The binder covers a mostly helical surface of 4a-hydroxytetrahydrobiopterin dehydratase, where nonpolar side chains lie among charged and polar ones.

Target: MNDLKRSGEAIRLLAGGDCVPRDGNYRLLSPVEGKAMLQHLPAVWRIEDQGTGKCLQRVYSCSEYTQAAAFTQQVATLAEQVNHHPRLVLEWRQLTVEINTHAVGGLAIGDFVFAARTELLGEQLGLTNEPG

Starting minibinder, 71 residues: RISLEEYLSEVKDMPPDPFTRRLTAHSVLERAREEGTSRAKELAEEFLRRYIEEYGAEELRPYLEKVEALD

Predicted structure:
Amino acid sequence: MNDLKRSGEAIRLLAGGDCVPRDGNYRLLSPVEGKAMLQHLPAVWRIEDQGTGKCLQRVYSCSEYTQAAAFTQQVATLAEQVNHHPRLVLEWRQLTVEINTHAVGGLAIGDFVFAARTELLGEQLGLTNEPG
Amino acid sequence: RISLEEYLSEVKDMPPDPFTRRLTAHSVLERAREEGTSRAKELAEEFLRRYIEEYGAEELRPYLEKVEALD
């Protein structure tokens, strides 16, 4: 079965949420909640434990350094638009996107919303058709 | 990819809020479709009926209807 089509529907639903809660009240997700939310993202996304809490991480591989740099800039622009800012690491042809919610010391729903919106950006640039 | 039964076990601990309810219902439907068994259909129907009833989540009824229409 072609999972790209079905992942696109889940990603679009998730991307429709708020990266920053309207009432300003962030909620820390439990490990089980984070695992369940991860099921709505492409399998390349992982939950990693950083020293200050869990984060959501993906590596995007590009064909050229300049393509990776341009994508980095677009993710940074998204971050400003939604007022939610990941750690972005550009190394050679790869961009690592690392997201969490500092206010709760870990993962909140908005981190998964941001990841989904990043996936839609990558799709527009042809990056999300990468074989698994 | 985890099975429908495993997925249902994971989401039972999530707080019911309007946004995640819809995501959960979507995932339940898609997994029941993928598995394509009578058992998967029954599990999905049971879960969605309880979810709608317990939380008054009538906005999820289209997902239940789609599960009921499987094979």

All structures here are predicted, and every effect on binding comes from a calculated interface score rather than an experiment. Each candidate is built from, and compared with, the reference, the best design so far. Substitutions are always in the binder; the partners a binder residue touches are always in the target.

Binder Ile2, in the opening loop, and Tyr7, in helix 1, both rest against target Gln39. What do I2S and Y7H do?

Result: The candidate is about level by the score, and the reference stays. Ser2 has no lasting contact and His7 only grazes Gln39. Either that packing matters little, or new polar contacts elsewhere compensate.

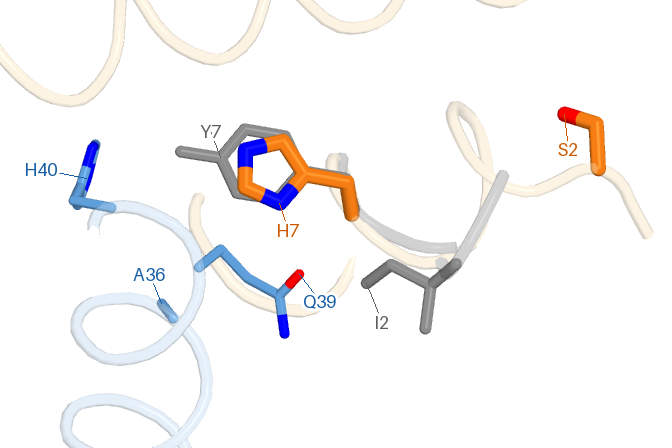
I2S and Y7H beside target Ala36, Gln39 and His40, with old side chains gray, new ones orange and target residues blue. Dashes in these pictures mark polar contacts in a single prediction; the text follows the consensus of the predictions, so the two can differ.

Binder Glu10, in helix 1, forms a salt bridge with Lys35. In helix 2, Leu23 contacts Leu13, Leu14, Met37 and His40, and Glu34 lies near the like-charged Asp3. How do E10Y, L23F and E34K fare?

Result: They are inferior by the score. Tyr10 lies against Val32, Lys35 and Ala36 without the salt bridge, Phe23 loses Leu13, and Lys34 finds no partner. Either loss may outweigh the relief of charge repulsion.

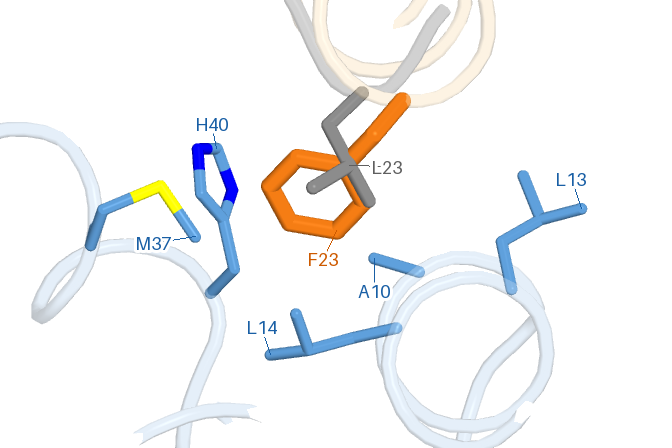
L23F with target Leu13, Leu14, Met37 and His40.

Binder Arg1 only brushes Gln39, while Glu10 pairs with Lys35. What follows from R1S and E10D?

Result: Superior by the score, this candidate becomes the reference. Ser1 remains marginal. Asp10 keeps the salt bridge and adds Val32, and binder Glu6 also pairs with Lys35. The shorter acid may fit more snugly, though its effect is not isolated.

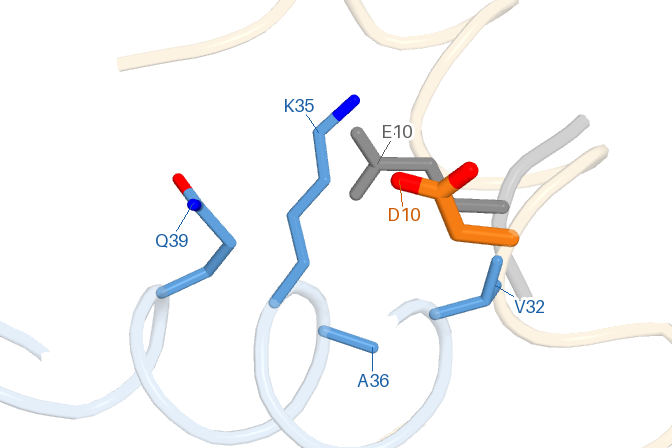
E10D with target Val32, Lys35, Ala36 and Gln39.

Binder Phe19, in helix 2, sits against Leu14, Gly17, Ile109 and Val113, next to Leu23 on its largely nonpolar patch. Tyr63, in helix 4, skims Leu13. What happens with F19M, L23H and Y63L?

Result: The candidate is far inferior by the score, and the prediction cannot place it reliably. No new contacts can be read, but losing an aromatic ring while making its neighbour polar plausibly disrupts the hydrophobic centre.

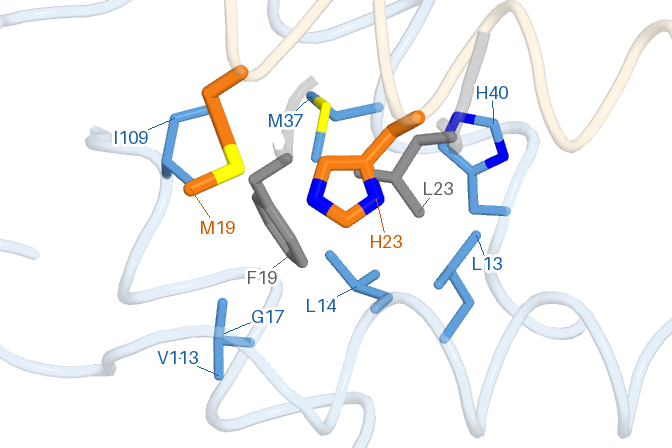
F19M and L23H with target Leu13, Leu14, Met37, Ile109 and Val113.

With binder Ser1 grazing Gln39, Phe19 on its nonpolar patch and Glu34 near Asp3, what comes of S1A, F19Q and E34D?

Result: By the score, the set is inferior. Ala1 changes little and Asp34 gains a salt bridge with Arg6, but Gln19 only brushes Asp18 and Ile109. A polar amide probably cannot replace the ring's packing.

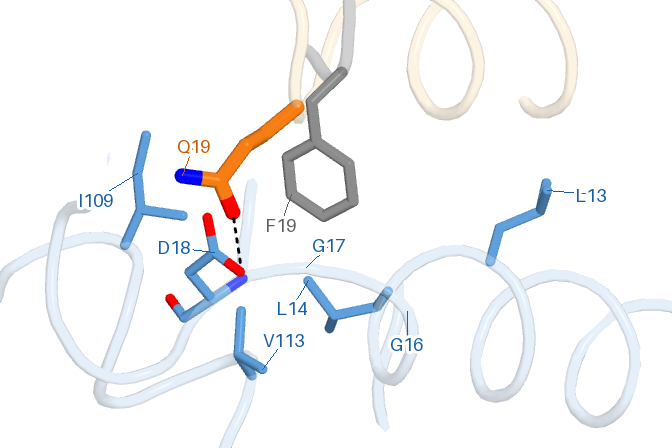
F19Q with target Leu14, Gly17, Asp18, Ile109 and Val113.

Binder Ser1 is peripheral, Glu6 pairs with Lys35, and loop residue Met14 contacts Glu33 and Met37. How do S1D, E6R and M14Y compare?

Result: They prove inferior by the score. Asp1 hardly reaches Arg6, binder Arg6 puts a positive charge beside Lys35, and Tyr14 makes no lasting contact. Repulsion and lost packing may both contribute.

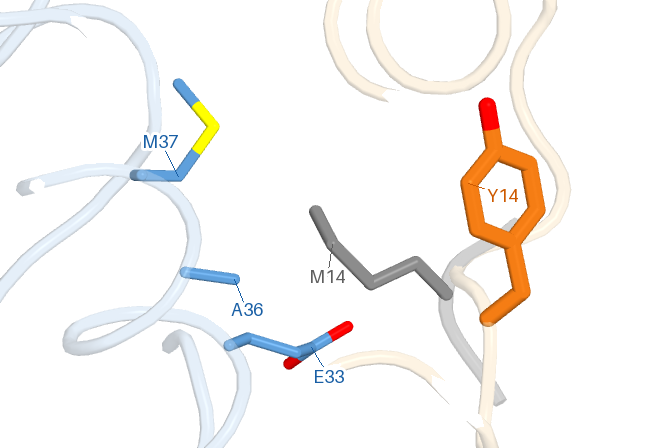
M14Y with target Glu33, Ala36 and Met37.

Binder His26, in helix 2, lies against Glu9, Ala10 and Leu13. What does H26L do alone?

Result: It is superior by the score and joins the reference. Leu26 keeps Glu9 and Ala10 but loses Leu13, and binder Leu23 loses Met37. Added contacts therefore cannot explain the gain; leucine may be cheaper to bury than polar histidine, and it also favors helices.

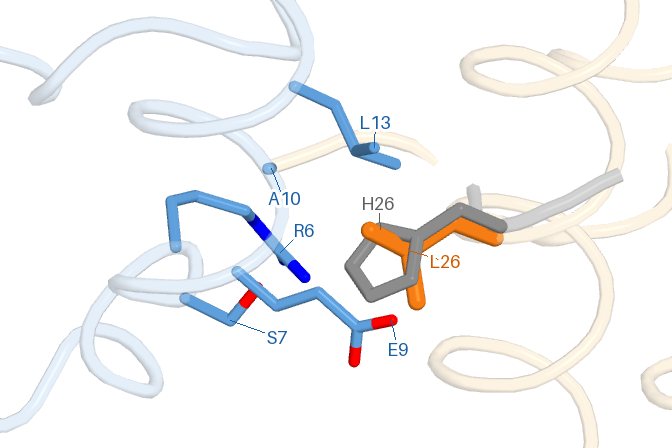
H26L with target Glu9, Ala10 and Leu13.

In the binder's loops, Ile2 touches Gln39, Met14 touches Glu33 and Ala36, and Pro16 has no regular partner. What is the effect of I2V, M14K and P16F?

Result: The candidate is superior by the score, and all three are carried forward. The binder shifts: Val2 meets Val32 and Lys35, Lys14 forms a salt bridge with Glu33 despite nearby Arg27, and Phe16 rests on Arg27. Binder Asp10 now hydrogen-bonds to Ser30, while Glu6 trades its Lys35 bridge for packing on Val32. The new charge pair and the ring against arginine are plausible, but inseparable, sources of the gain.

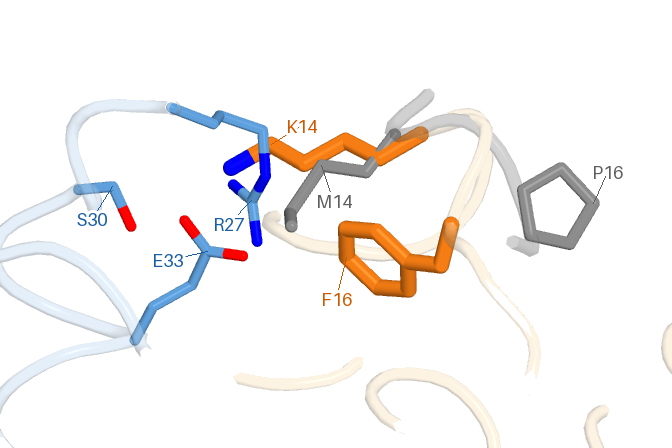
M14K and P16F with target Arg27, Ser30 and Glu33, the old binder laid onto the new pose.

Binder Leu23 now contacts Leu13, Leu14, Met37 and Ile109, while Glu34 skims Gln39. How do L23A and E34L fare?

Result: The score rates them far inferior. Ala23 reaches only Met37 and Ile109, and Leu34 has no stable contact. A methyl group probably leaves a gap beside the two target leucines.

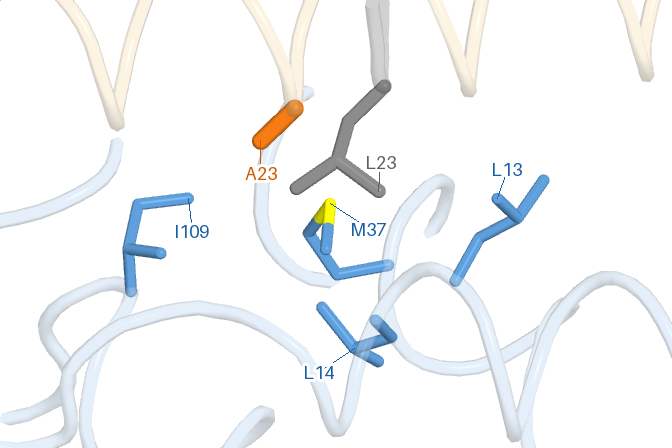
L23A with target Leu13, Leu14, Met37 and Ile109.

Binder Asp10 hydrogen-bonds to Ser30 and touches Val32, close to the like-charged Glu33. Glu30, in helix 2, grazes His40. What do D10Q and E30L bring?

Result: The pair is far inferior by the score. Gln10 keeps both Ser30 and Val32, and Leu30 meets Lys5. These contacts do not explain the drop.

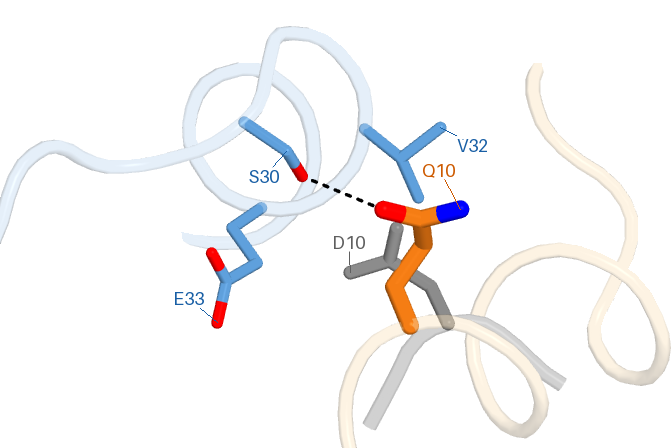
D10Q with target Ser30, Val32 and Glu33.

Binder Asp10 has those same partners, and Lys66, in helix 4, has none. What about D10P with K66E?

Result: By the score, this candidate is far inferior. Pro10 touches Val32 and Glu33 but loses the Ser30 bond, and Glu66 stays unpaired. Binder Val2 and Glu6 leave Val32, and Phe19 leaves Ile109. Proline may also distort helix 1.

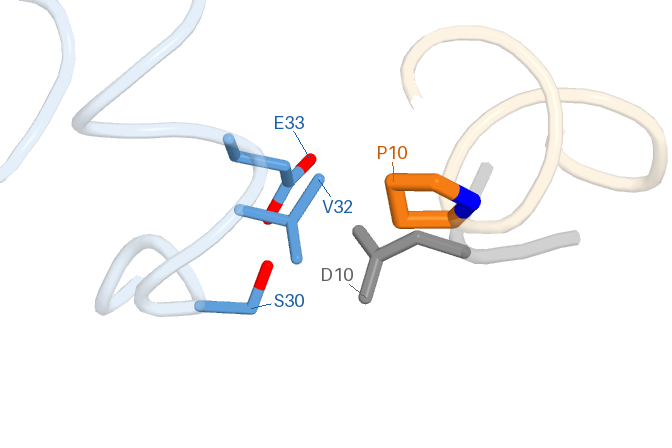
D10P with target Ser30, Val32 and Glu33.

Binder Asp10 bonds to Ser30, Phe16 rests on Arg27, and Leu26 now touches Ala10 and His40. What follows from D10F, F16S and L26H?

Result: Together they are far inferior by the score. Phe10 contacts Val32 and Glu33 without the hydrogen bond, Ser16 loses Arg27, and His26 returns to Glu9, Ala10 and Leu13. Binder Lys14 also loses its salt bridge. Two earlier substitutions are effectively undone, so the cost is probably shared.

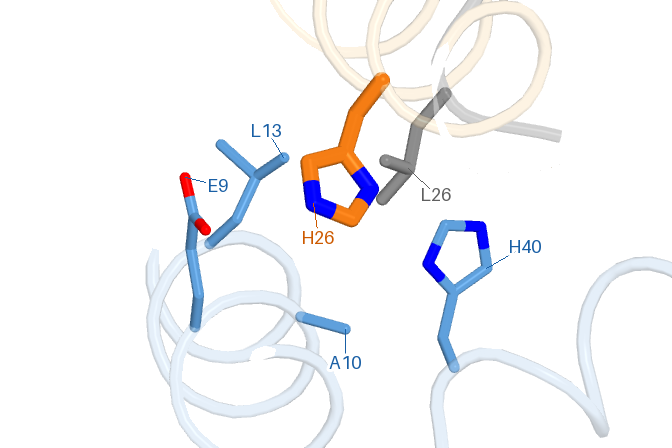
L26H with target Glu9, Ala10, Leu13 and His40.

Binder Tyr7 now lies against Ala36, and Lys66 makes no persistent contact. How do Y7F and K66R compare?

Result: They are superior by the score and enter the reference. Phe7 keeps Ala36, Arg66 forms a salt bridge with Glu9, and binder Arg22 meets Leu13. Arginine's reach may help, as may removing a hydroxyl near a nonpolar surface.

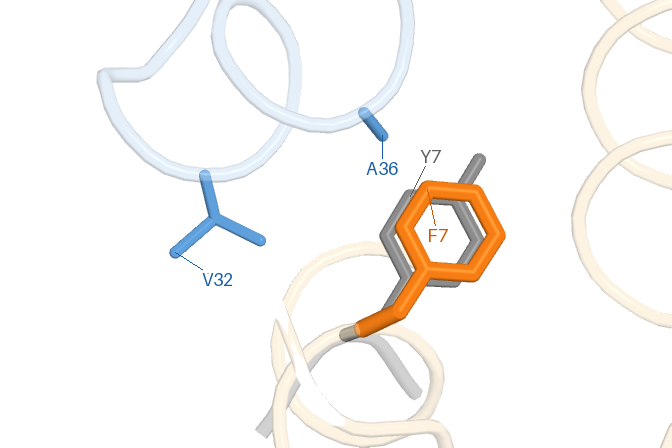
Y7F with target Val32 and Ala36.

Binder Phe19 covers Leu13, Leu14, Gly17, Ile109 and Val113. Arg31, in helix 2, touches Ala36 and hydrogen-bonds to Gln39. What do F19N and R31N do?

Result: The candidate is inferior by the score. Asn19 bonds to the Leu13 backbone, and Asn31 hardly reaches Gln39. The new hydrogen bond apparently cannot repay the lost packing and the lost Gln39 bond.

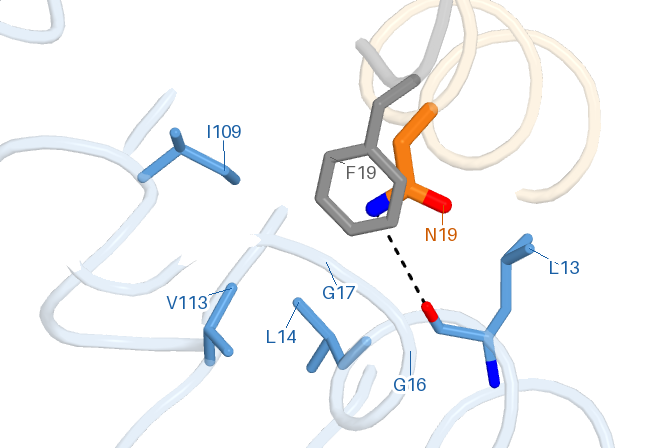
F19N with target Leu13, Leu14, Gly17, Ile109 and Val113.

Binder Ser1 skims Gln39, Asp10 holds Ser30 and Val32, and Glu30 now lies against Arg6, near Glu9. What comes of S1H, D10I and E30V?

Result: Far inferior by the score, the candidate also sits differently. Ile10 moves to Lys35, Ala36 and Gln39, His1 grazes Ala43, and Val30 only brushes Arg6 and Glu9. Binder Val2 and Glu6 leave Val32, suggesting that Asp10 helps position this end.

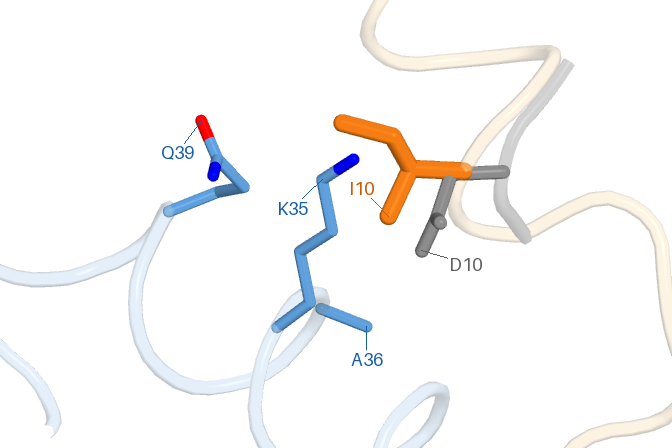
D10I with target Lys35, Ala36 and Gln39, the old binder laid onto the new pose.

Binder Glu6 touches Val32, and Lys14 pairs with Glu33 near Arg27. What is the effect of E6N and K14Q?

Result: The score finds them far inferior. The binder moves, Asn6 loses contact, and Gln14 settles against Ala36 and His40, hydrogen-bonding to the latter. The lost salt bridge may have helped hold the pose.

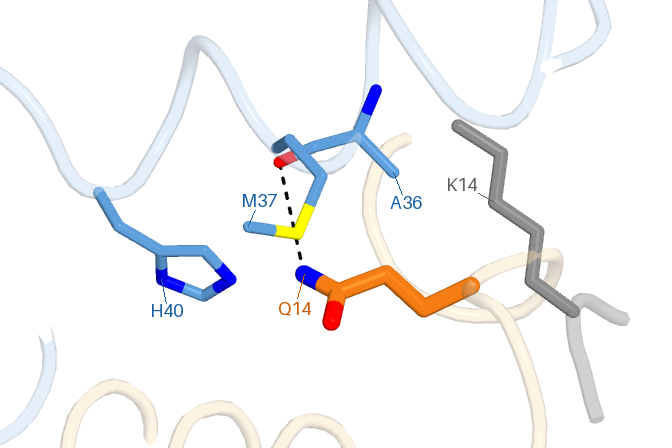
K14Q with target Ala36, Met37 and His40, the old binder laid onto the new pose.

Binder Val2 touches Val32 and Lys35, Leu23 contacts Leu13, Leu14, Met37 and Ile109, and Leu26 meets Ala10 and His40. How do V2E, L23I and L26H fare?

Result: They are far inferior by the score. In a shifted pose, Glu2 meets Gln39, Ile23 trades Met37 and Ile109 for His40, and His26 lies on Glu9, Ala10 and Leu13. Binder Asp10 loses Ser30 and Val32. Restoring histidine probably costs something, and isoleucine's branching may fit poorly.

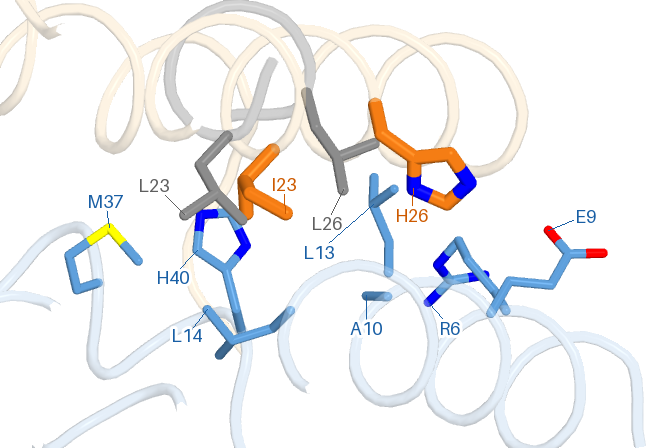
L23I and L26H with target Glu9, Ala10, Leu13, Leu14, Met37 and His40.

The best design carries R1S, I2V, Y7F, E10D, M14K, P16F, H26L and K66R. It is far superior to the start by the score, and its interface is predicted with confidence.

Final binder: SVSLEEFLSDVKDKPFDPFTRRLTALSVLERAREEGTSRAKELAEEFLRRYIEEYGAEELRPYLERVEALD

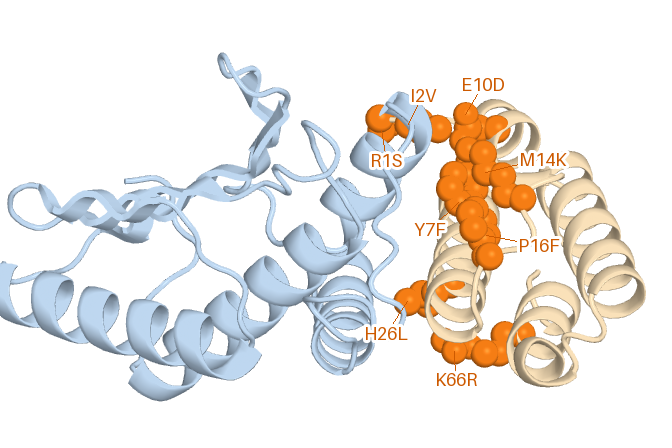
The whole final complex, target pale blue and binder pale orange, with side chains that differ from the start as orange spheres.

The predictions favor a hydrophobic centre on binder helix 2: Phe19 and Leu23 over target Leu13, Leu14, Met37, Ile109 and Val113, with Leu26 beside Ala10 and His40. Only leucine's advantage over histidine at 26 is shown by a lone substitution; the other preferences are inferred from combinations.

Around that centre, they favor a short acid at binder position 10 for target Ser30 and Val32, lysine at 14 for Glu33, and arginine at 66 for Glu9. Nonpolar side chains suit positions 2, 7 and 16, against Val32, Ala36 and Arg27 respectively. They argue against replacing Phe19, especially with a polar residue, changing the size or shape of Leu23, restoring His26, or removing the charges at 10 and 14.